# A minibinder against an FHA domain surface

The surface covered by the binder was a group of β-strands and their adjoining loops on a fungal SMAD/FHA domain-containing protein. It combined aromatic and aliphatic side chains with exposed backbone and scattered charges. Nothing was tested at the bench: all structures and all changes in binding came from computation.

Target sequence: MGRDGHQQPDVLPEEEREKPNYSLSGALAAESNTKQGTVLKYHEPAEAAKPATPWRLYVYRGKELKDTLHLSQQSAYLLGRDAAVADIPLEDGSCSKQHAVLQFRQVGKKDAYGTMQRSVRPYLIDLGSTNGTYVNREEIPSERYYEVLSGDSLAFGDLDCDFVLLAET

Starting sequence of the 77-residue binder: GLDILVTQRNGDVRVWLIPDKDIKVVDDEVEVYKDGTVIVRVRVYHKRTKRYIDITVTVKLDVELPYQTIIVTVPLN

Computed backbone of the complex, before any changes:
Amino acid sequence: MGRDGHQQPDVLPEEEREKPNYSLSGALAAESNTKQGTVLKYHEPAEAAKPATPWRLYVYRGKELKDTLHLSQQSAYLLGRDAAVADIPLEDGSCSKQHAVLQFRQVGKKDAYGTMQRSVRPYLIDLGSTNGTYVNREEIPSERYYEVLSGDSLAFGDLDCDFVLLAET
Amino acid sequence: GLDILVTQRNGDVRVWLIPDKDIKVVDDEVEVYKDGTVIVRVRVYHKRTKRYIDITVTVKLDVELPYQTIIVTVPLN
């Protein structure tokens, strides 16, 4: 199997000294990052951006499609059991209240002229969940951005659902 | 209609069926061959016409790639 340009680390090393792009630094930080009276564990990074083209998240139980979620209006979607704050509810006791975030981030490389060639891509970040977050049935590291690709299957805790992410064309 | 999503991730082949509002998936069968051929057979119920439809789709995966995503759209009236 030729894996020349496709052999990537499973997890991009974030700077291990750096915490995720959110921090709580006392009451003021807690107050500035709340939703409906609940302190959010997560702050978006500086490179947060709305997706350039819409994405869909298909929710399956077994083989049966149960729901279709349209991901176009927000740069980030909180997944969790706490319905007051979650954009995408995870209705199972094995899931954490604030479990994970699907974050769209503008990333890129400079071309030969020094111009940033940028695209907005989805990343999944587990917020220290009790029972983990999974991409294609493999647990991802906690509190690190993990790039997810069109067609990837996401799972959270022991919730008996597969969340299939697809870029709209 | 029916979209059929075929994904391959490091040899793990999965098929996801995406019916529109008029279609209910009743049954499916997937065959995966060593050469990357994937045959998907689906029986659907068309809610408006109240008829069952049998669909067969063949997809060829490149066995040398570490991941692939293929979407096949089947229009059903």

The binder's first strand lay against the target's G151, D152 and L166. Its second ran beside the target's Y60, with W16 resting on Y60, D162 and V164. Each variant was built on, and compared with, the best design so far, called the template. Swap positions always refer to the binder.

## The strand edge and neighbouring loops

The first variant combined I to T at position 18 with D to E at position 28. I18 had rested on the target's Y58, and D28 had formed a salt bridge with its K63. When these swaps entered the template, predicted binding declined. The pose shifted, and T18 kept Y58 and hydrogen-bonded to Y60, but E28 only grazed K63. The lost bridge or the reduced nonpolar bulk may have outweighed the new bond.

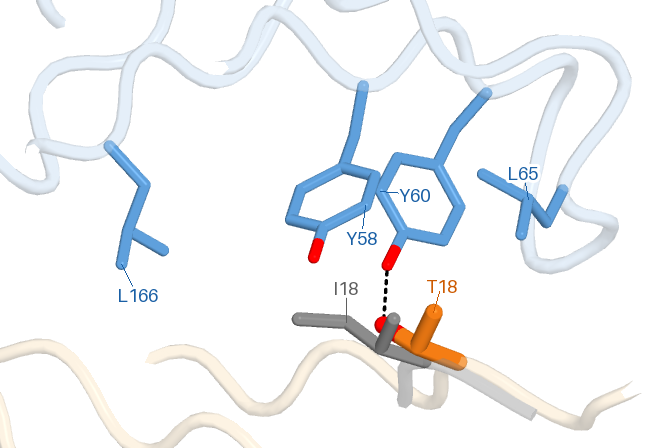
I to T at position 18 near the target's Y58, Y60, L65 and L166, with the old side chain gray, the new one orange and target residues blue. These views use one predicted model apiece and draw its polar contacts as dashes; the discussion ignores those that don't recur across predictions.

N to K at position 10 changed a loop residue with no lasting target contact. Modelled binding improved, and this variant became the template. K10 formed a salt bridge with the target's E138, while binder P19 lost touch with the target's L65. The charge pair may have helped, although exposed salt bridges often contribute little.

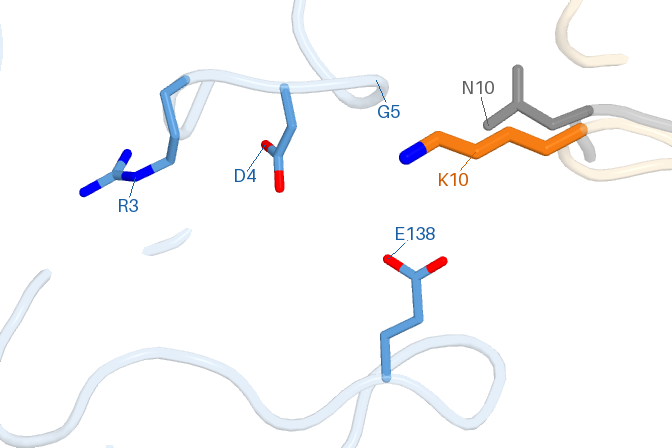
N to K at position 10, with the target's R3, D4, G5 and E138.

K to E at position 21, in a loop without steady contacts, accompanied T to N at position 69, which hydrogen-bonded to the backbone of the target's S150. The pair was computed to be beneficial, and both swaps were carried forward. N69 kept that bond, and E21 gained no partner. In the shifted pose, binder K10 lost its bridge and binder R9 approached the like-charged R17 of the target. These contacts did not explain the gain.

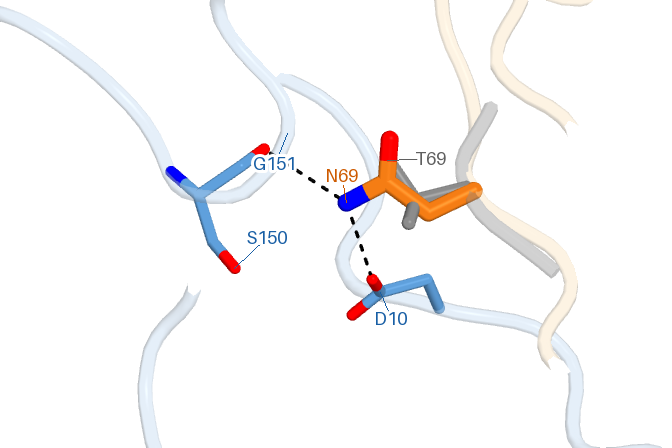
T to N at position 69, with the old binder overlaid on the new pose near the target's D10, S150 and G151.

D to N at position 22, another loop site without a steady partner, was predicted to leave complex formation about the same, so the template stood. N22 also made no contact. A shift in pose restored the K10 bridge and separated the two arginines, suggesting that neither feature mattered much.

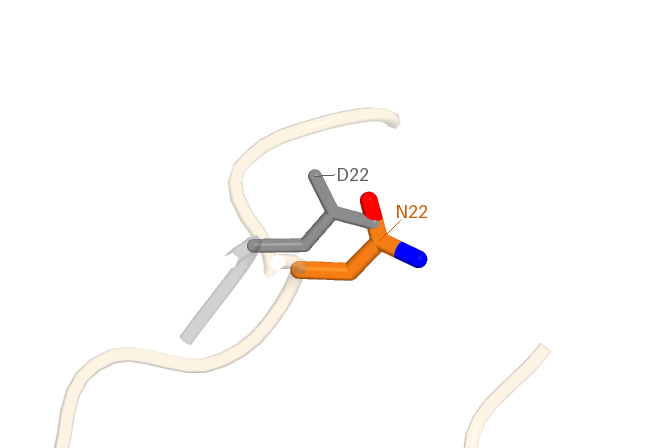
D to N at position 22, with no target residue close enough to draw.

## The contacts around L166 and S150

L to A at position 5 and I to A at position 71 shortened two side chains that lay against the target's L166. This variant was predicted to bind far worse, and it could not be placed on the target with confidence. Alanine probably left the hydrophobic patch uncovered, though the cost could not be divided between the swaps.

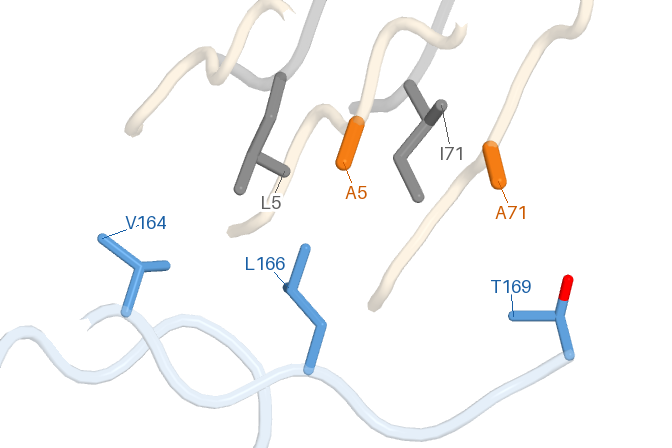
L to A at position 5 and I to A at position 71, with the target's V164, L166 and T169.

Next came R to G at position 9 and K to R at position 60. K60 had no steady contact, whereas R9 touched the target's N136 and G151, hydrogen-bonded to the backbone of S150 and G151, and paired with D152. Predicted affinity was sharply lowered. The pose moved, and neither new residue engaged the target. Loss of the arginine's network was the likelier cause, and glycine may also have loosened the strand.

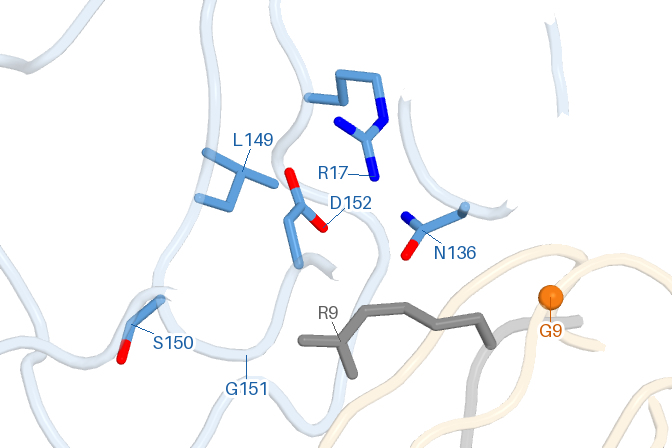
R to G at position 9, with the target's R17, N136 and L149 to D152.

## The rim near K63 and the target's N terminus

D to S at position 28 was paired with L to N at position 65. D28 had bridged to the target's K63, and the binder's L65 had only brushed the target's L12. With both introduced, predicted binding improved, giving a new template. S28 made a backbone hydrogen bond to K63, and N65 had no steady contact. As the pose shifted, binder K10 and D12 formed salt bridges with the target's E138 and R137, respectively, while binder R9 left the target's R17 and G151. This reseating, or removal of a possibly exposed leucine, may have been responsible.

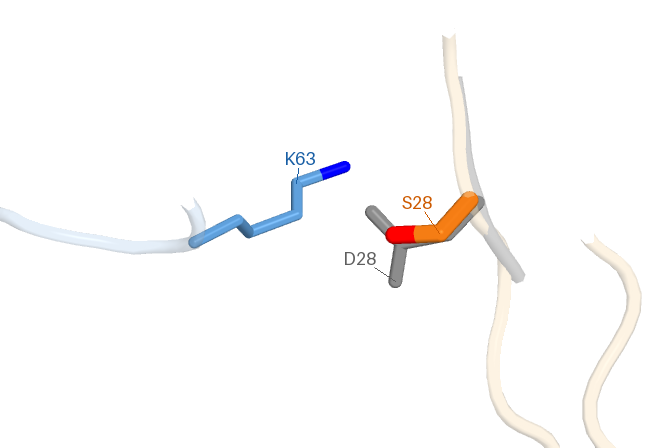
D to S at position 28, beside the target's K63.

L to F at position 17 came with Y to R at position 67. L17 had made a backbone hydrogen bond to the target's Y60, and Y67 had leaned on its M1 and R3. Modelled binding deteriorated. F17 kept the bond, and R67 turned to the target's L149 and D152, while binder S28 lost its bond to K63. R67 may have competed with binder R9 for D152, but its effect was not isolated.

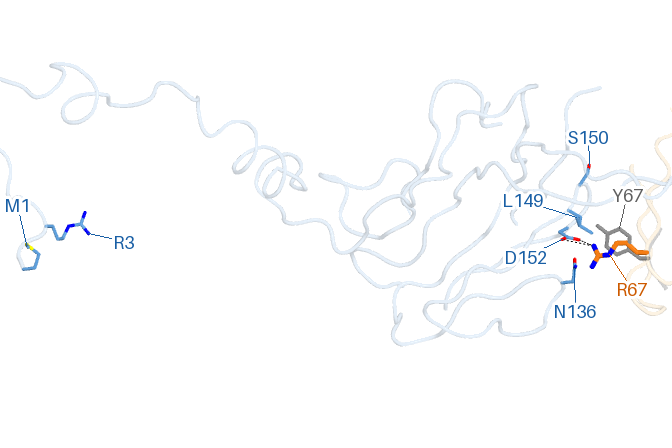
Y to R at position 67, with the target's M1, R3, N136, L149, S150 and D152.

K to N at position 10 restored the starting residue where lysine had touched the target's M1 and bridged to E138. The computed effect was inconsequential, and K10 stayed. The pose shifted and N10 had no lasting contact, so the lysine's earlier benefit apparently depended on its context.

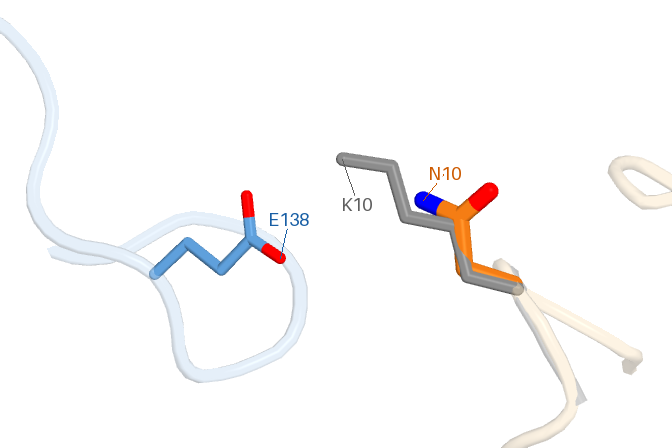
K to N at position 10, with the old binder overlaid on the new pose near the target's E138.

Y to F at position 67 removed the hydroxyl from the ring beside the target's M1 and R3. Complex formation was predicted to be largely unaffected, and Y67 was retained. F67 settled against the target's L149 instead, perhaps trading one modest contact for another.

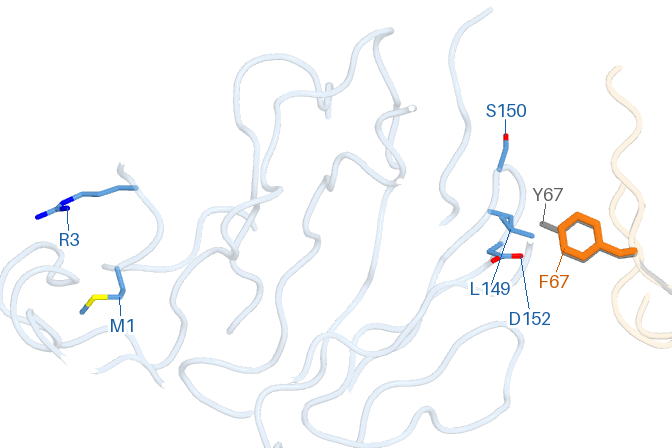
Y to F at position 67, with the target's M1, R3, L149, S150 and D152.

L to F at position 17 returned, now with S to D at position 28. The old residues had made backbone hydrogen bonds to the target's Y60 and K63, respectively. This variant was expected to bind about as well as the template and was not adopted. In a shifted pose, F17 kept its bond and D28 regained the salt bridge. Unless the swaps offset each other, either way of engaging K63 sufficed.

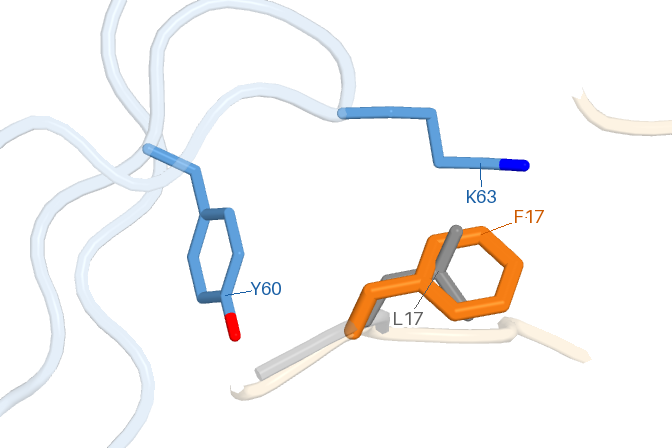
L to F at position 17, with the old binder overlaid on the new pose near the target's Y60 and K63.

L to A at position 17, the backbone partner of the target's Y60, was combined with D to Y at position 27, which only skimmed its K63. Predicted affinity was neither raised nor lowered, leaving the template in place. A17 preserved the bond, as befits a main-chain interaction, and Y27 found no steady partner.

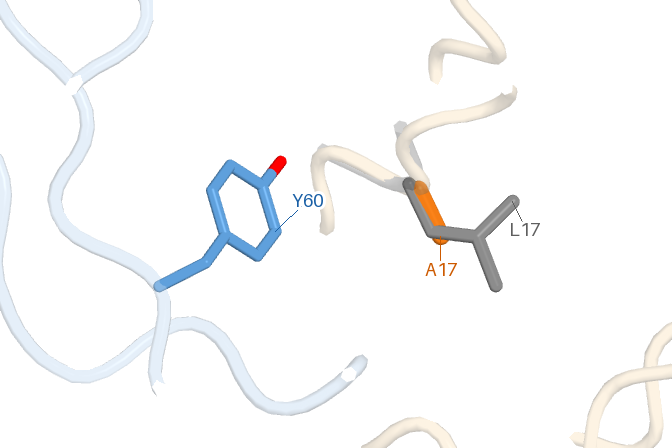
L to A at position 17, beside the target's Y60.

## The binder's first and second strands

L to E at position 5 put a charge in place of the leucine resting on the target's L166. When this swap was introduced, predicted binding fell steeply, and no reliable pose emerged. Burying a carboxylate against a nonpolar surface probably cost too much in lost hydration.

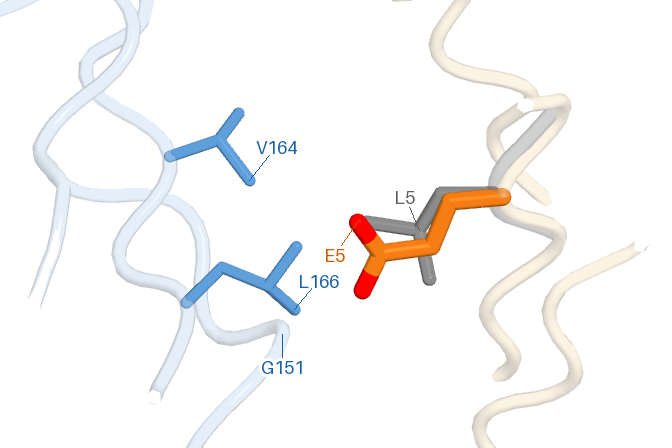
L to E at position 5, overlaid on the earlier pose near the target's G151, V164 and L166.

L to F at position 5 kept the same L166 contact site nonpolar but enlarged it. Modelled binding worsened. F5 reached the target's G151 and V164 as well as L166, and binder R9 regained G151, but the pose shifted. The ring may have been too bulky to seat well, despite touching more of the target.

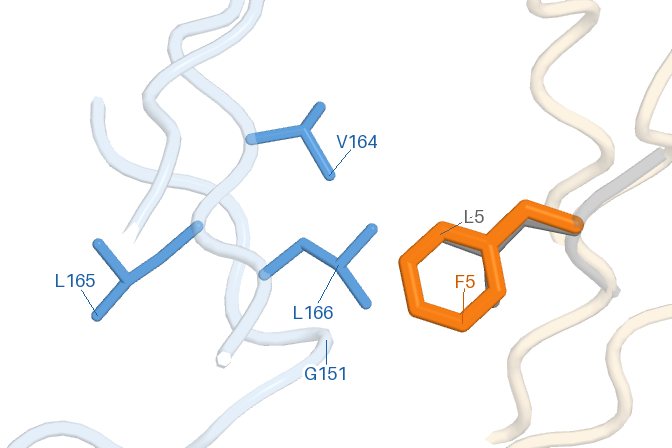
L to F at position 5, with the old binder overlaid on the new pose near the target's G151 and V164 to L166.

L to M at position 5, again at the target's L166, was joined by R to K at position 9, which had engaged the target's N136, S150 backbone and D152 and lay near its R3. The computed verdict was strongly detrimental. M5 still met L166, and K9 touched N136 and G151 and kept the D152 bridge. However, the S150 hydrogen bond vanished, the pose moved, and binder T7 left G151. Lysine may have been unable to reproduce arginine's forked hydrogen bonding, although methionine could have shared the blame.

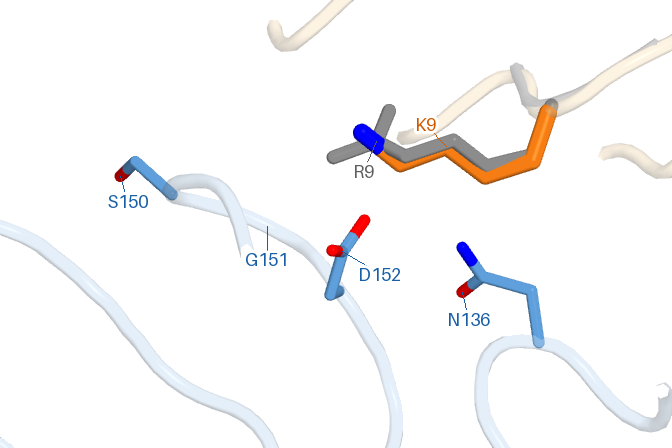
R to K at position 9, with the old binder overlaid on the new pose near the target's N136 and S150 to D152.

L to K at position 17 and P to V at position 19 altered the backbone partner of the target's Y60 and the residue resting on its L65. The pair was predicted to disfavor complex formation. K17 kept its bond, but V19 scarcely reached L65. In the shifted pose, binder R14 gained a hydrogen bond to the target's S153, and binder S28 lost its bond to K63. Loss of proline's rigidity, or a new positive charge near K63, may have unsettled this edge.

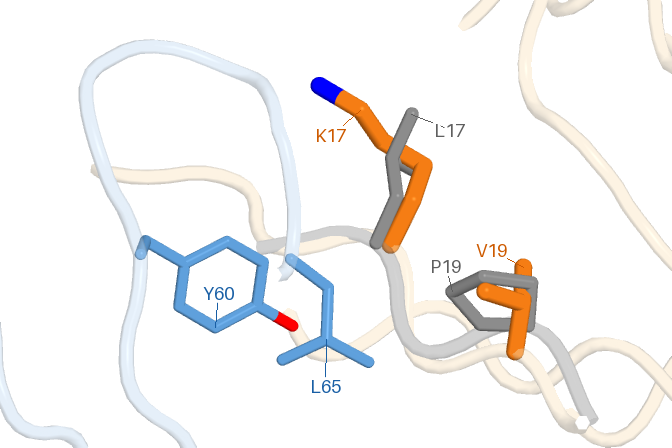
L to K at position 17 and P to V at position 19, with the old binder overlaid on the new pose near the target's Y60 and L65.

## The interface as a whole

The best design carried five swaps: N to K at position 10, K to E at position 21, D to S at position 28, L to N at position 65 and T to N at position 69. It was predicted to bind far better than the starting design, with a confidently modelled interface.

Final sequence: GLDILVTQRKGDVRVWLIPDEDIKVVDSEVEVYKDGTVIVRVRVYHKRTKRYIDITVTVKLDVENPYQNIIVTVPLN

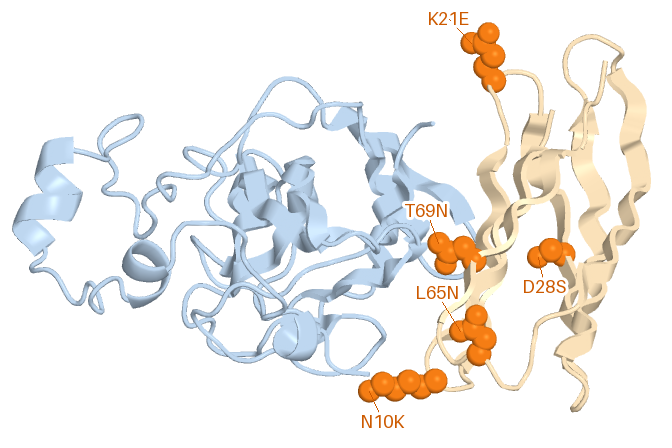
The final complex, with the target pale blue, the binder pale orange and side chains that differ from the start as orange spheres.

The predictions favored a well-fitted aliphatic cover for the target's L166, supplied by binder L5 and I71. They also favored arginine at position 9, engaging the target's D152 and S150 backbone together, although that residue was never swapped alone. Along the strand edge, the preferred designs kept binder I18 and P19 and the backbone bond from position 17 to the target's Y60. Binder W16 lay against the same tyrosine but was never varied.

The rim appeared more permissive, accepting lysine or asparagine at position 10, serine or aspartate at 28, and either tyrosine or phenylalanine at 67. The predictions argued against negative charge or aromatic bulk at position 5 and against shortening both partners of L166. With less certainty, they also disfavored replacing R9, even with lysine, or placing a second arginine at position 67.